Researcher: The target is a Bet v I/Major latex protein domain-containing protein from Triticinae.

Target sequence: MASQLVESHRAGAEVHKGNDICKKKTIELLEELDLPKGLFPMDDIEEVGHNCESGFVWMLQKKKNEHMFNKLNQTVSYDTEVTAFVEKGKMKKVTGVKVEDLYSLVEVYVDESSANEVTIKTDNGLSDIHDAAVFAPGE

Starting minibinder: SSLFSEVLDLMKEVRKILKKKGYKRIPLFPEDEGRVLVFQKGNKIVRIERSDDPEELIDQLREILKELEQ

Here is the predicted structure of the unmutated complex.
Amino acid sequence: MASQLVESHRAGAEVHKGNDICKKKTIELLEELDLPKGLFPMDDIEEVGHNCESGFVWMLQKKKNEHMFNKLNQTVSYDTEVTAFVEKGKMKKVTGVKVEDLYSLVEVYVDESSANEVTIKTDNGLSDIHDAAVFAPGE
Amino acid sequence: SSLFSEVLDLMKEVRKILKKKGYKRIPLFPEDEGRVLVFQKGNKIVRIERSDDPEELIDQLREILKELEQ
């Protein structure tokens, strides 16, 4: 079930249900934000929402999903509820995403000075810079 | 690469071996998520305590790997 945070942002939001439309809308949002399209490679998305006024986005799925990013050589897990606040080139206050089940993703951004590079911030206070191709679709 | 890159590589290897041996991640109360990870198979427990010091995590993970590979 969706958290209170999701419910508090639902009024006035664009909400889609059903896997095919949710995947399409997630990719469209990433494209609009100039973020890599493969960042959220979940297969069974029940619902996606975007509140344009607050910038809040959410993705709901029935079960936790894991994806191996081969060029990163790391597994990223996506919980049943994934949320973030978005703006051009950035996702911040990310919840529900972990690297190797250890570090929680908190921020992703593309620096306008290096459009081919994606910065990943985790809850251990560190940032890593990766080639955007690491997060390309189908990777 | 950074010490955190080494932590992630070690964690990946630990998780692979734990899965192969049949360990399951045990869900924790929300206040413990992000402090400790627990994997269990029957009576056997593998516990990983998250530290702000990556060298402590590296030492911990290497010790776990050593025990798992025996």
């Amino acid at each position: 079930m969706a958290s209170q945070l999701v419910e508090s942002h639902r009024a006035g939001a664009e909400v889609h249900k059903g896997n095919d439309i949710c995947k399409k809308k997630t990719i469209e949002l990433l494209e609009e934000l100039d973020l890599p399209k493969g960042l959220f490679p979940m297969d069974d998305i029940e619902e996606v929402g975007h509140n344009c006024e607050s910038g809040f986005v959410w993705m709901l799925q029935k079960k936790k999903n894991e994806h191996m990013f081969n060029k990163l050589n790391q597994t990223v897990s996506y919980d049943t509820e994934v949320t973030a606040f978005v703006e051009k080139g950035k996702m911040k206050k990310v919840t529900g995403v972990k690297v190797e089940d250890l570090y929680s993703l908190v921020e992703v951004y593309v620096d306008e000075s290096s459009a081919n590079e994606v910065t990943i911030k985790t809850d251990n206070g560190l940032s890593d810079i990766h080639d955007a191709a690491v997060f390309a679709p189908g990777e | 690469s950074s010490l955190f890159s080494e932590v992630l590589d070690l964690m990946k290897e630990v998780r692979k071996i734990l899965k192969k041996k049949g360990y399951k991640r045990i869900p924790l109360f929300p206040e413990d998520e992000g402090r400790v990870l627990v994997f269990q198979k029957g009576n056997k427990i593998v516990r990983i305590e998250r530290s702000d010091d990556p060298e402590e995590l590296i030492d911990q993970l290497r010790e776990i790997l050593k025990e798992l590979e025996q």

Modeller: All structures and binding outcomes here are predictions, with no experimental measurements behind them.

Researcher: Binder L57, in the second helix, only grazes target Y103. Does L57Q strengthen binding?

Modeller: No, predicted binding gets weaker. Q57 hydrogen-bonds to Y103, but binder D9 loses its bond to target Q74, and M11 leaves target L102. The new bond may not repay burying a polar amide.

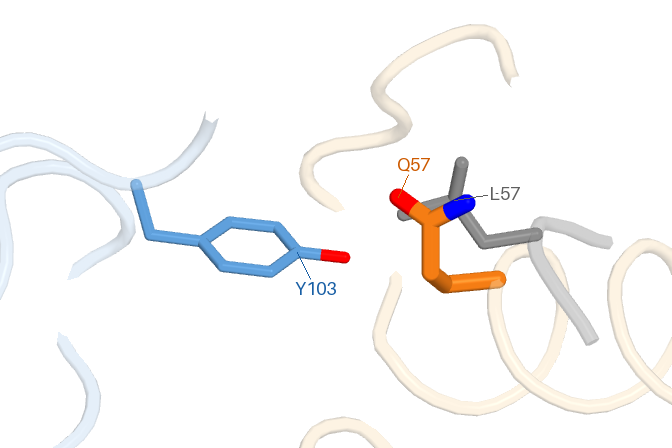
L57Q beside target Y103, with the old side chain gray, the new one orange and target residues blue. Throughout, dashed lines are the polar contacts of just the one model drawn; the discussion ignores those that don't recur across predictions.

Researcher: In the first helix, binder S5 has no lasting contact and V7 rests against target Y103. Briefly: S5A+V7A and binding?

Modeller: The pair improves predicted binding and enters the parent sequence. A5 brushes target D128, A7 leaves Y103, and the binder shifts, letting its K12 hydrogen-bond to target T75 and form a salt bridge with E100. Small, helix-favoring alanines may let the helix settle differently.

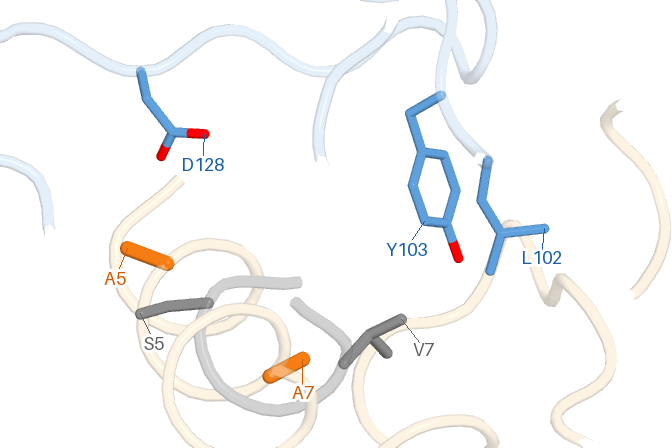
S5A+V7A with target L102, Y103 and D128.

Researcher: Binder K12 also touches target M68, N73 and Q74. Does K12R make the binder stick better?

Modeller: Yes, modelled binding improves, and R12 is carried forward. It keeps the N73, T75 and E100 contacts while giving up M68 and Q74. Arginine's broader charged group may bridge T75 and E100 more comfortably, though the contacts alone don't explain the gain.

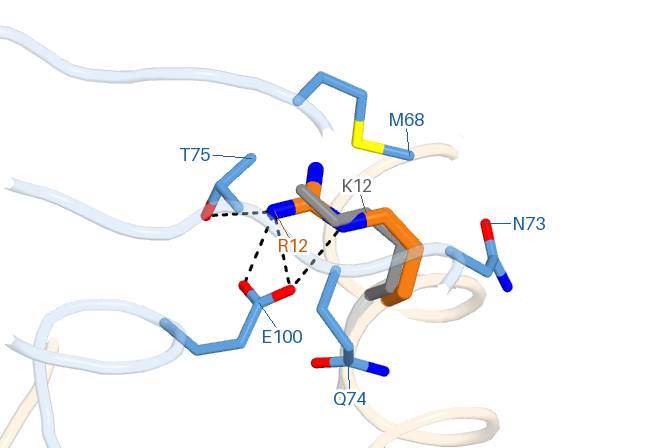
K12R with target M68, N73, Q74, T75 and E100.

Researcher: Binder L37, on the first strand, touches target L102. Binder R50, in a loop, bonds to L102's backbone, lies against Y103 and pairs with D123. What happens with L37V+R50N?

Modeller: Predicted binding decreases sharply. V37 touches target D101 instead, and N50 keeps only the backbone bond. Losing the salt bridge and nonpolar contact probably hurts, but the two substitutions can't be separated.

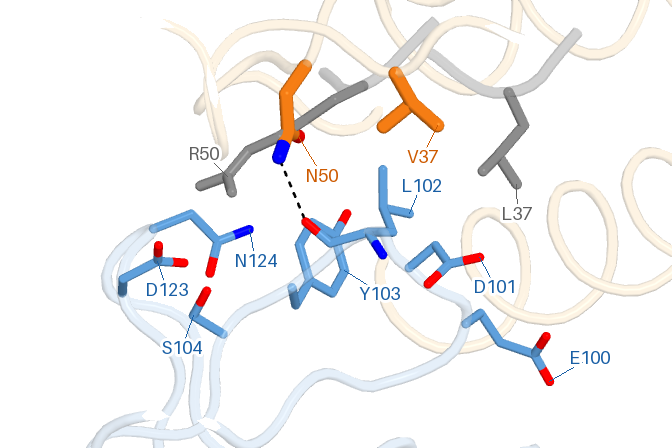
L37V+R50N with target E100 through S104, D123 and N124.

Researcher: Binder F4 sits against target Y103, N124 and L126. L8 touches target Y103 and Q74, bonding to the latter through its own backbone, while D9 skims target L72 through Q74. Does F4Y+L8A+D9W outperform the parent sequence?

Modeller: No, it is predicted to underperform badly, with no reliable placement on the target. Shrinking L8 could leave a hollow, and the larger neighbors could crowd the helix, but that is conjecture.

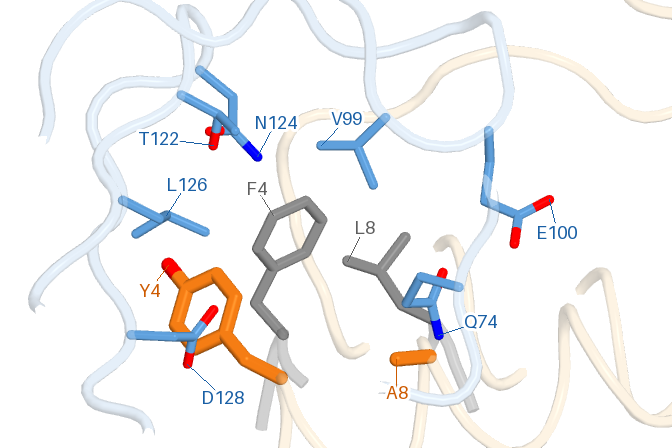
F4Y+L8A laid onto the earlier pose, near target Q74, V99, E100, N124 and L126.

Researcher: Binder S2, near the N-terminus, hydrogen-bonds to target D128. R15, in the first helix, binds both the charge and backbone of target E100. Does S2N+R15K strengthen binding?

Modeller: No, computed binding weakens. N2 hardly reaches D128, K15 keeps only the salt bridge, and binder R12 loses target T75 and E100. Lysine offers fewer hydrogen-bond donors than arginine, which may matter, though S2N could contribute too.

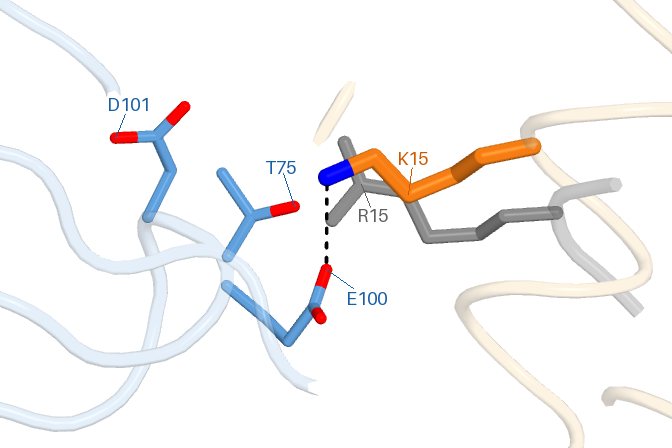
R15K with target T75, E100 and D101.

Researcher: Binder R15 holds target E100, L37 touches L102, and R50 engages L102, Y103 and D123. Briefly: R15N+L37I+R50F and binding?

Modeller: They severely impair predicted binding, and no dependable complex emerges. Removing positive charges opposite both E100 and D123 is a plausible cause.

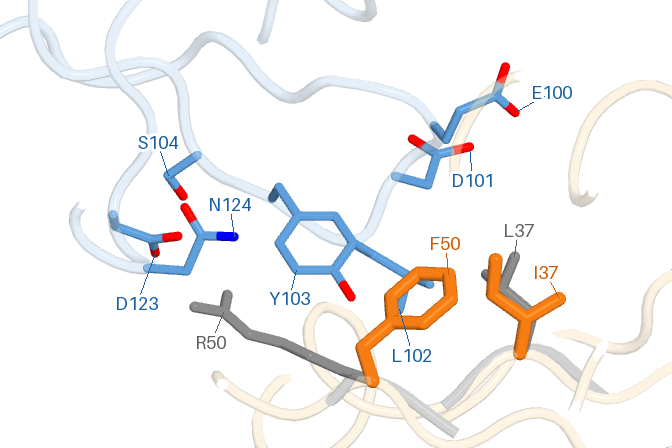
L37I+R50F laid onto the earlier pose, near target E100 through S104, D123 and N124.

Researcher: Binder F4 lies against target Y103, N124 and L126. Does F4L make the binder stick better?

Modeller: No, it makes modelled binding worse. L4 retains Y103 and L126 but misses N124, while binder L8 loses target Q74 and R12 loses T75. The broad ring probably fills this patch better and steadies the helix.

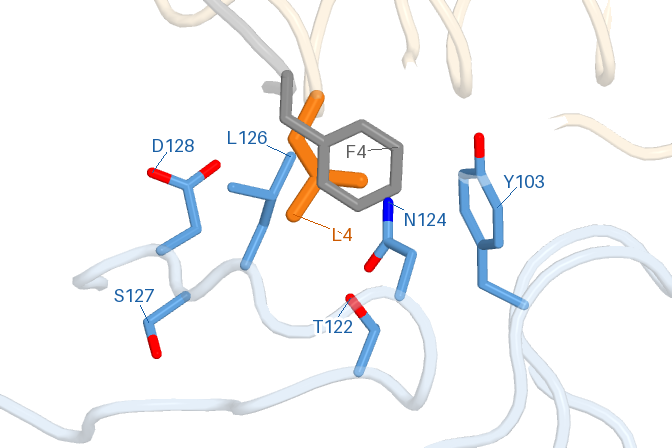
F4L with target Y103, T122, N124 and L126 through D128.

Researcher: In the binder's loops, R25 pairs with target D101, and S51's backbone bonds to target Y103, which binder L57 now also rests against. What happens with R25L+S51D+L57Y?

Modeller: Predicted binding decreases steeply, leaving no trustworthy pose. Adding an acid near an acidic surface while removing a positive charge may be unfavorable, and Y57 may be too bulky.

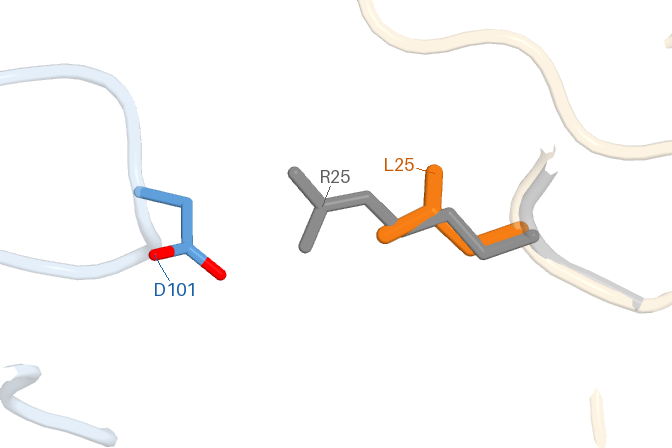
R25L laid onto the earlier pose, beside target D101.

Researcher: Along the first helix, binder M11 touches target E100 and L102, R15 grips E100, and K16 hydrogen-bonds to target N73. Does M11F+R15N+K16Y outperform the parent sequence?

Modeller: No, it falls far behind in the predictions. F11 keeps methionine's partners, but N15 and Y16 make no lasting contact, and binder R12 loses target T75 and E100. Leaving E100 without its salt bridges likely contributes.

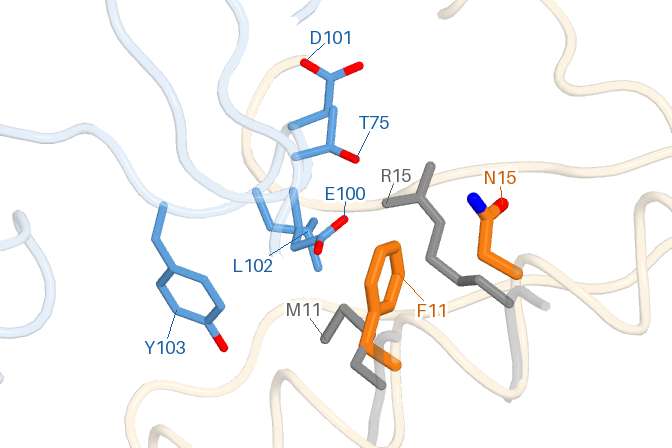
M11F+R15N with target T75 and E100 through Y103.

Researcher: Binder L8 nestles against target Q74 and Y103. Does L8Y strengthen binding?

Modeller: No, predicted binding gets much weaker. Y8 adds contacts with target V99 and E100 and a hydrogen bond to N124. However, its backbone bond to Q74 goes, binder R12 loses target T75, and binder P54 leaves target L126. The ring seems too large, disturbing contacts on either side.

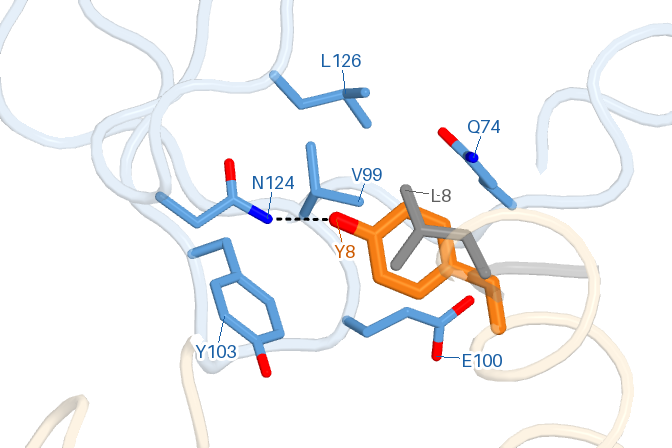
L8Y with target Q74, V99, E100, Y103, N124 and L126.

Researcher: Binder A5 brushes target D128, R12 engages N73, T75 and E100, and S51's backbone bonds to Y103. Briefly: A5N+R12H+S51W and binding?

Modeller: Essentially no predicted effect, so the parent sequence stays. N5 bonds to target Q74, H12 hydrogen-bonds to T75 and E100, and W51 keeps the backbone bond, which needs no particular side chain. Binder D9 and E13 gain bonds to target N73, but M11 loses target L102, so gains and losses may cancel.

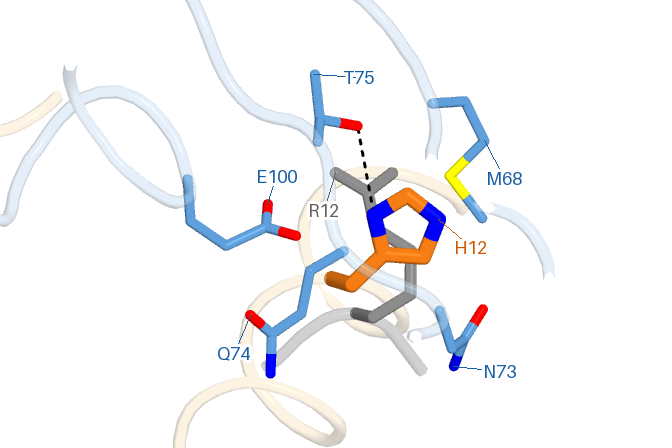
R12H with target M68, N73, Q74, T75 and E100.

Researcher: Binder R12 reaches target N73, T75 and E100, R25 pairs with D101, and R35, in a loop, skims L102. Does R12S+R25Y+R35K make the binder stick better?

Modeller: Yes, predicted binding improves, and all three join the parent sequence. S12 hydrogen-bonds to N73's side chain and backbone, Y25 has no lasting contact, and K35 still skims L102. Binder D9 gains a bond to N73, and R15 settles against E100 and D101. A small residue at 12 may make room for this, though no substitution is isolated.

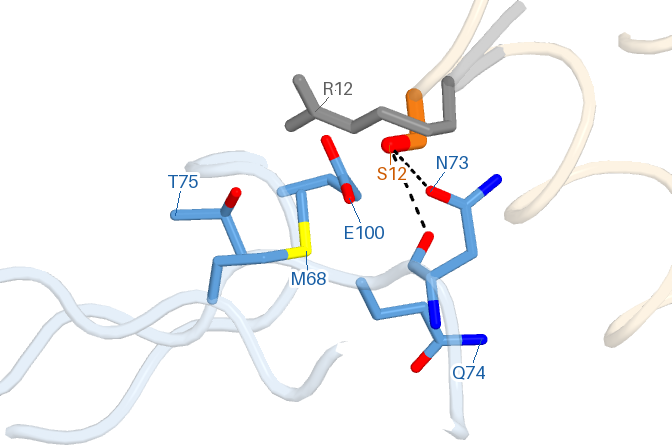
R12S with target M68, N73, Q74, T75 and E100.

Researcher: Binder D9 and S12 now bond to target N73, and R15 pairs with E100 and D101. What happens with D9N+S12R+R15K?

Modeller: Computed binding decreases. K15 keeps its salt bridges but packs less closely. N9 merely touches N73, and R12 lies against target M68, Q74 and E100 without its earlier bonds. Binder K16 also releases N73. Looser packing and lost hydrogen bonds may both contribute.

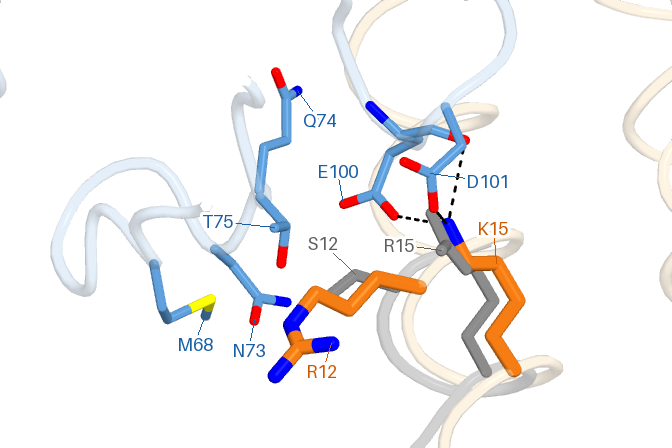
S12R+R15K with target M68, N73, Q74, T75, E100 and D101.

Researcher: Binder E33, in a loop, hardly reaches target K98. R50 engages target L102, Y103 and D123, and P54, in the second helix, touches target L126. Does E33R+R50F+P54N outperform the parent sequence?

Modeller: No, it is predicted to do far worse, with no credible docking. Again R50F removes D123's charged partner, though placing arginine near K98 or losing proline's nonpolar contact could also hurt.

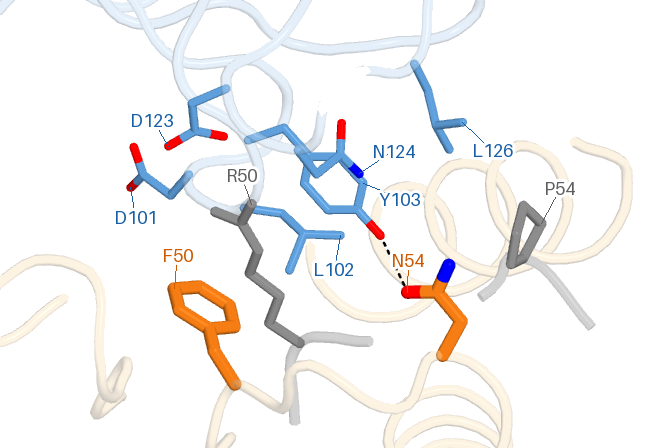
R50F+P54N with target D101 through Y103, D123, N124 and L126.

Researcher: Binder D9 bonds to target N73, Y25 has no steady partner, and R50 holds L102, Y103 and D123. Does D9N+Y25K+R50K strengthen binding?

Modeller: Yes, it strengthens predicted binding and becomes the parent sequence. K25 restores the salt bridge to target D101, despite nearby target K64. K50 loses the backbone bond to L102 but keeps its packing and the D123 bridge. N9 makes only glancing contact and S12 leaves N73, while binder F4 gains target D128 and S51's backbone bonds to target N124. Charge pairing may outweigh the lost bonds, though the credit can't be divided.

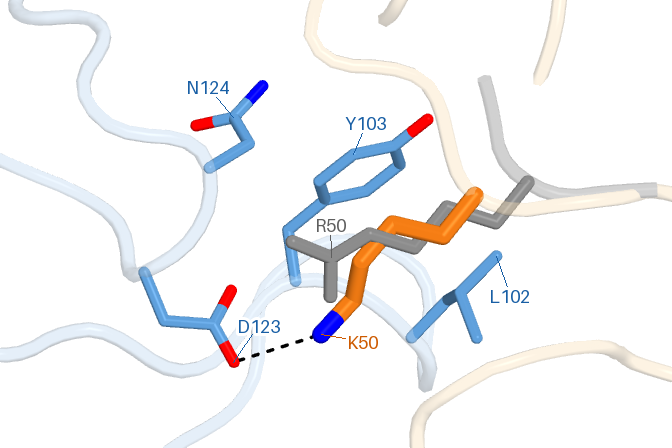
R50K with target L102, Y103, D123 and N124.

Researcher: Which design comes out best overall?

Modeller: That one, predicted to bind far better than the start, with a confidently modelled interface. It carries S5A+V7A+D9N+K12S+R25K+R35K+R50K.

Final sequence: SSLFAEALNLMSEVRKILKKKGYKKIPLFPEDEGKVLVFQKGNKIVRIEKSDDPEELIDQLREILKELEQ

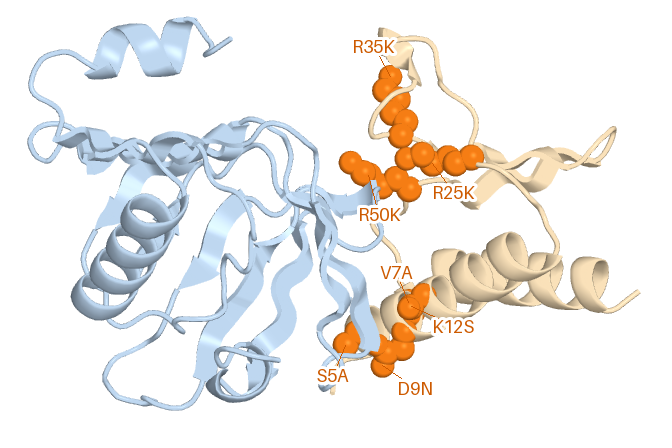
The final complex, with the target pale blue, the binder pale orange and side chains that differ from the start as orange spheres.

Researcher: What does this target want from a binder?

Modeller: The predictions favor well-fitted nonpolar side chains over target V99, L102, Y103 and L126. Binder F4, L8 and L57 have the clearest support, since a single substitution at each lowers predicted binding. M11, L37 and P54 complete that surface.

Around it, they favor positive charges facing the target's acids: binder R15 at E100, K25 at D101, and lysine or arginine at 50 opposite D123. Every variant replacing R15 or neutralizing position 50 fares worse, although always alongside other substitutions. The charge at 25 appears more dispensable, and position 12 accommodates several polar residues.

The predictions argue against a bulky ring at 8, leucine at 4, glutamine at 57, and adding hydrogen bonds at the expense of the surrounding fit.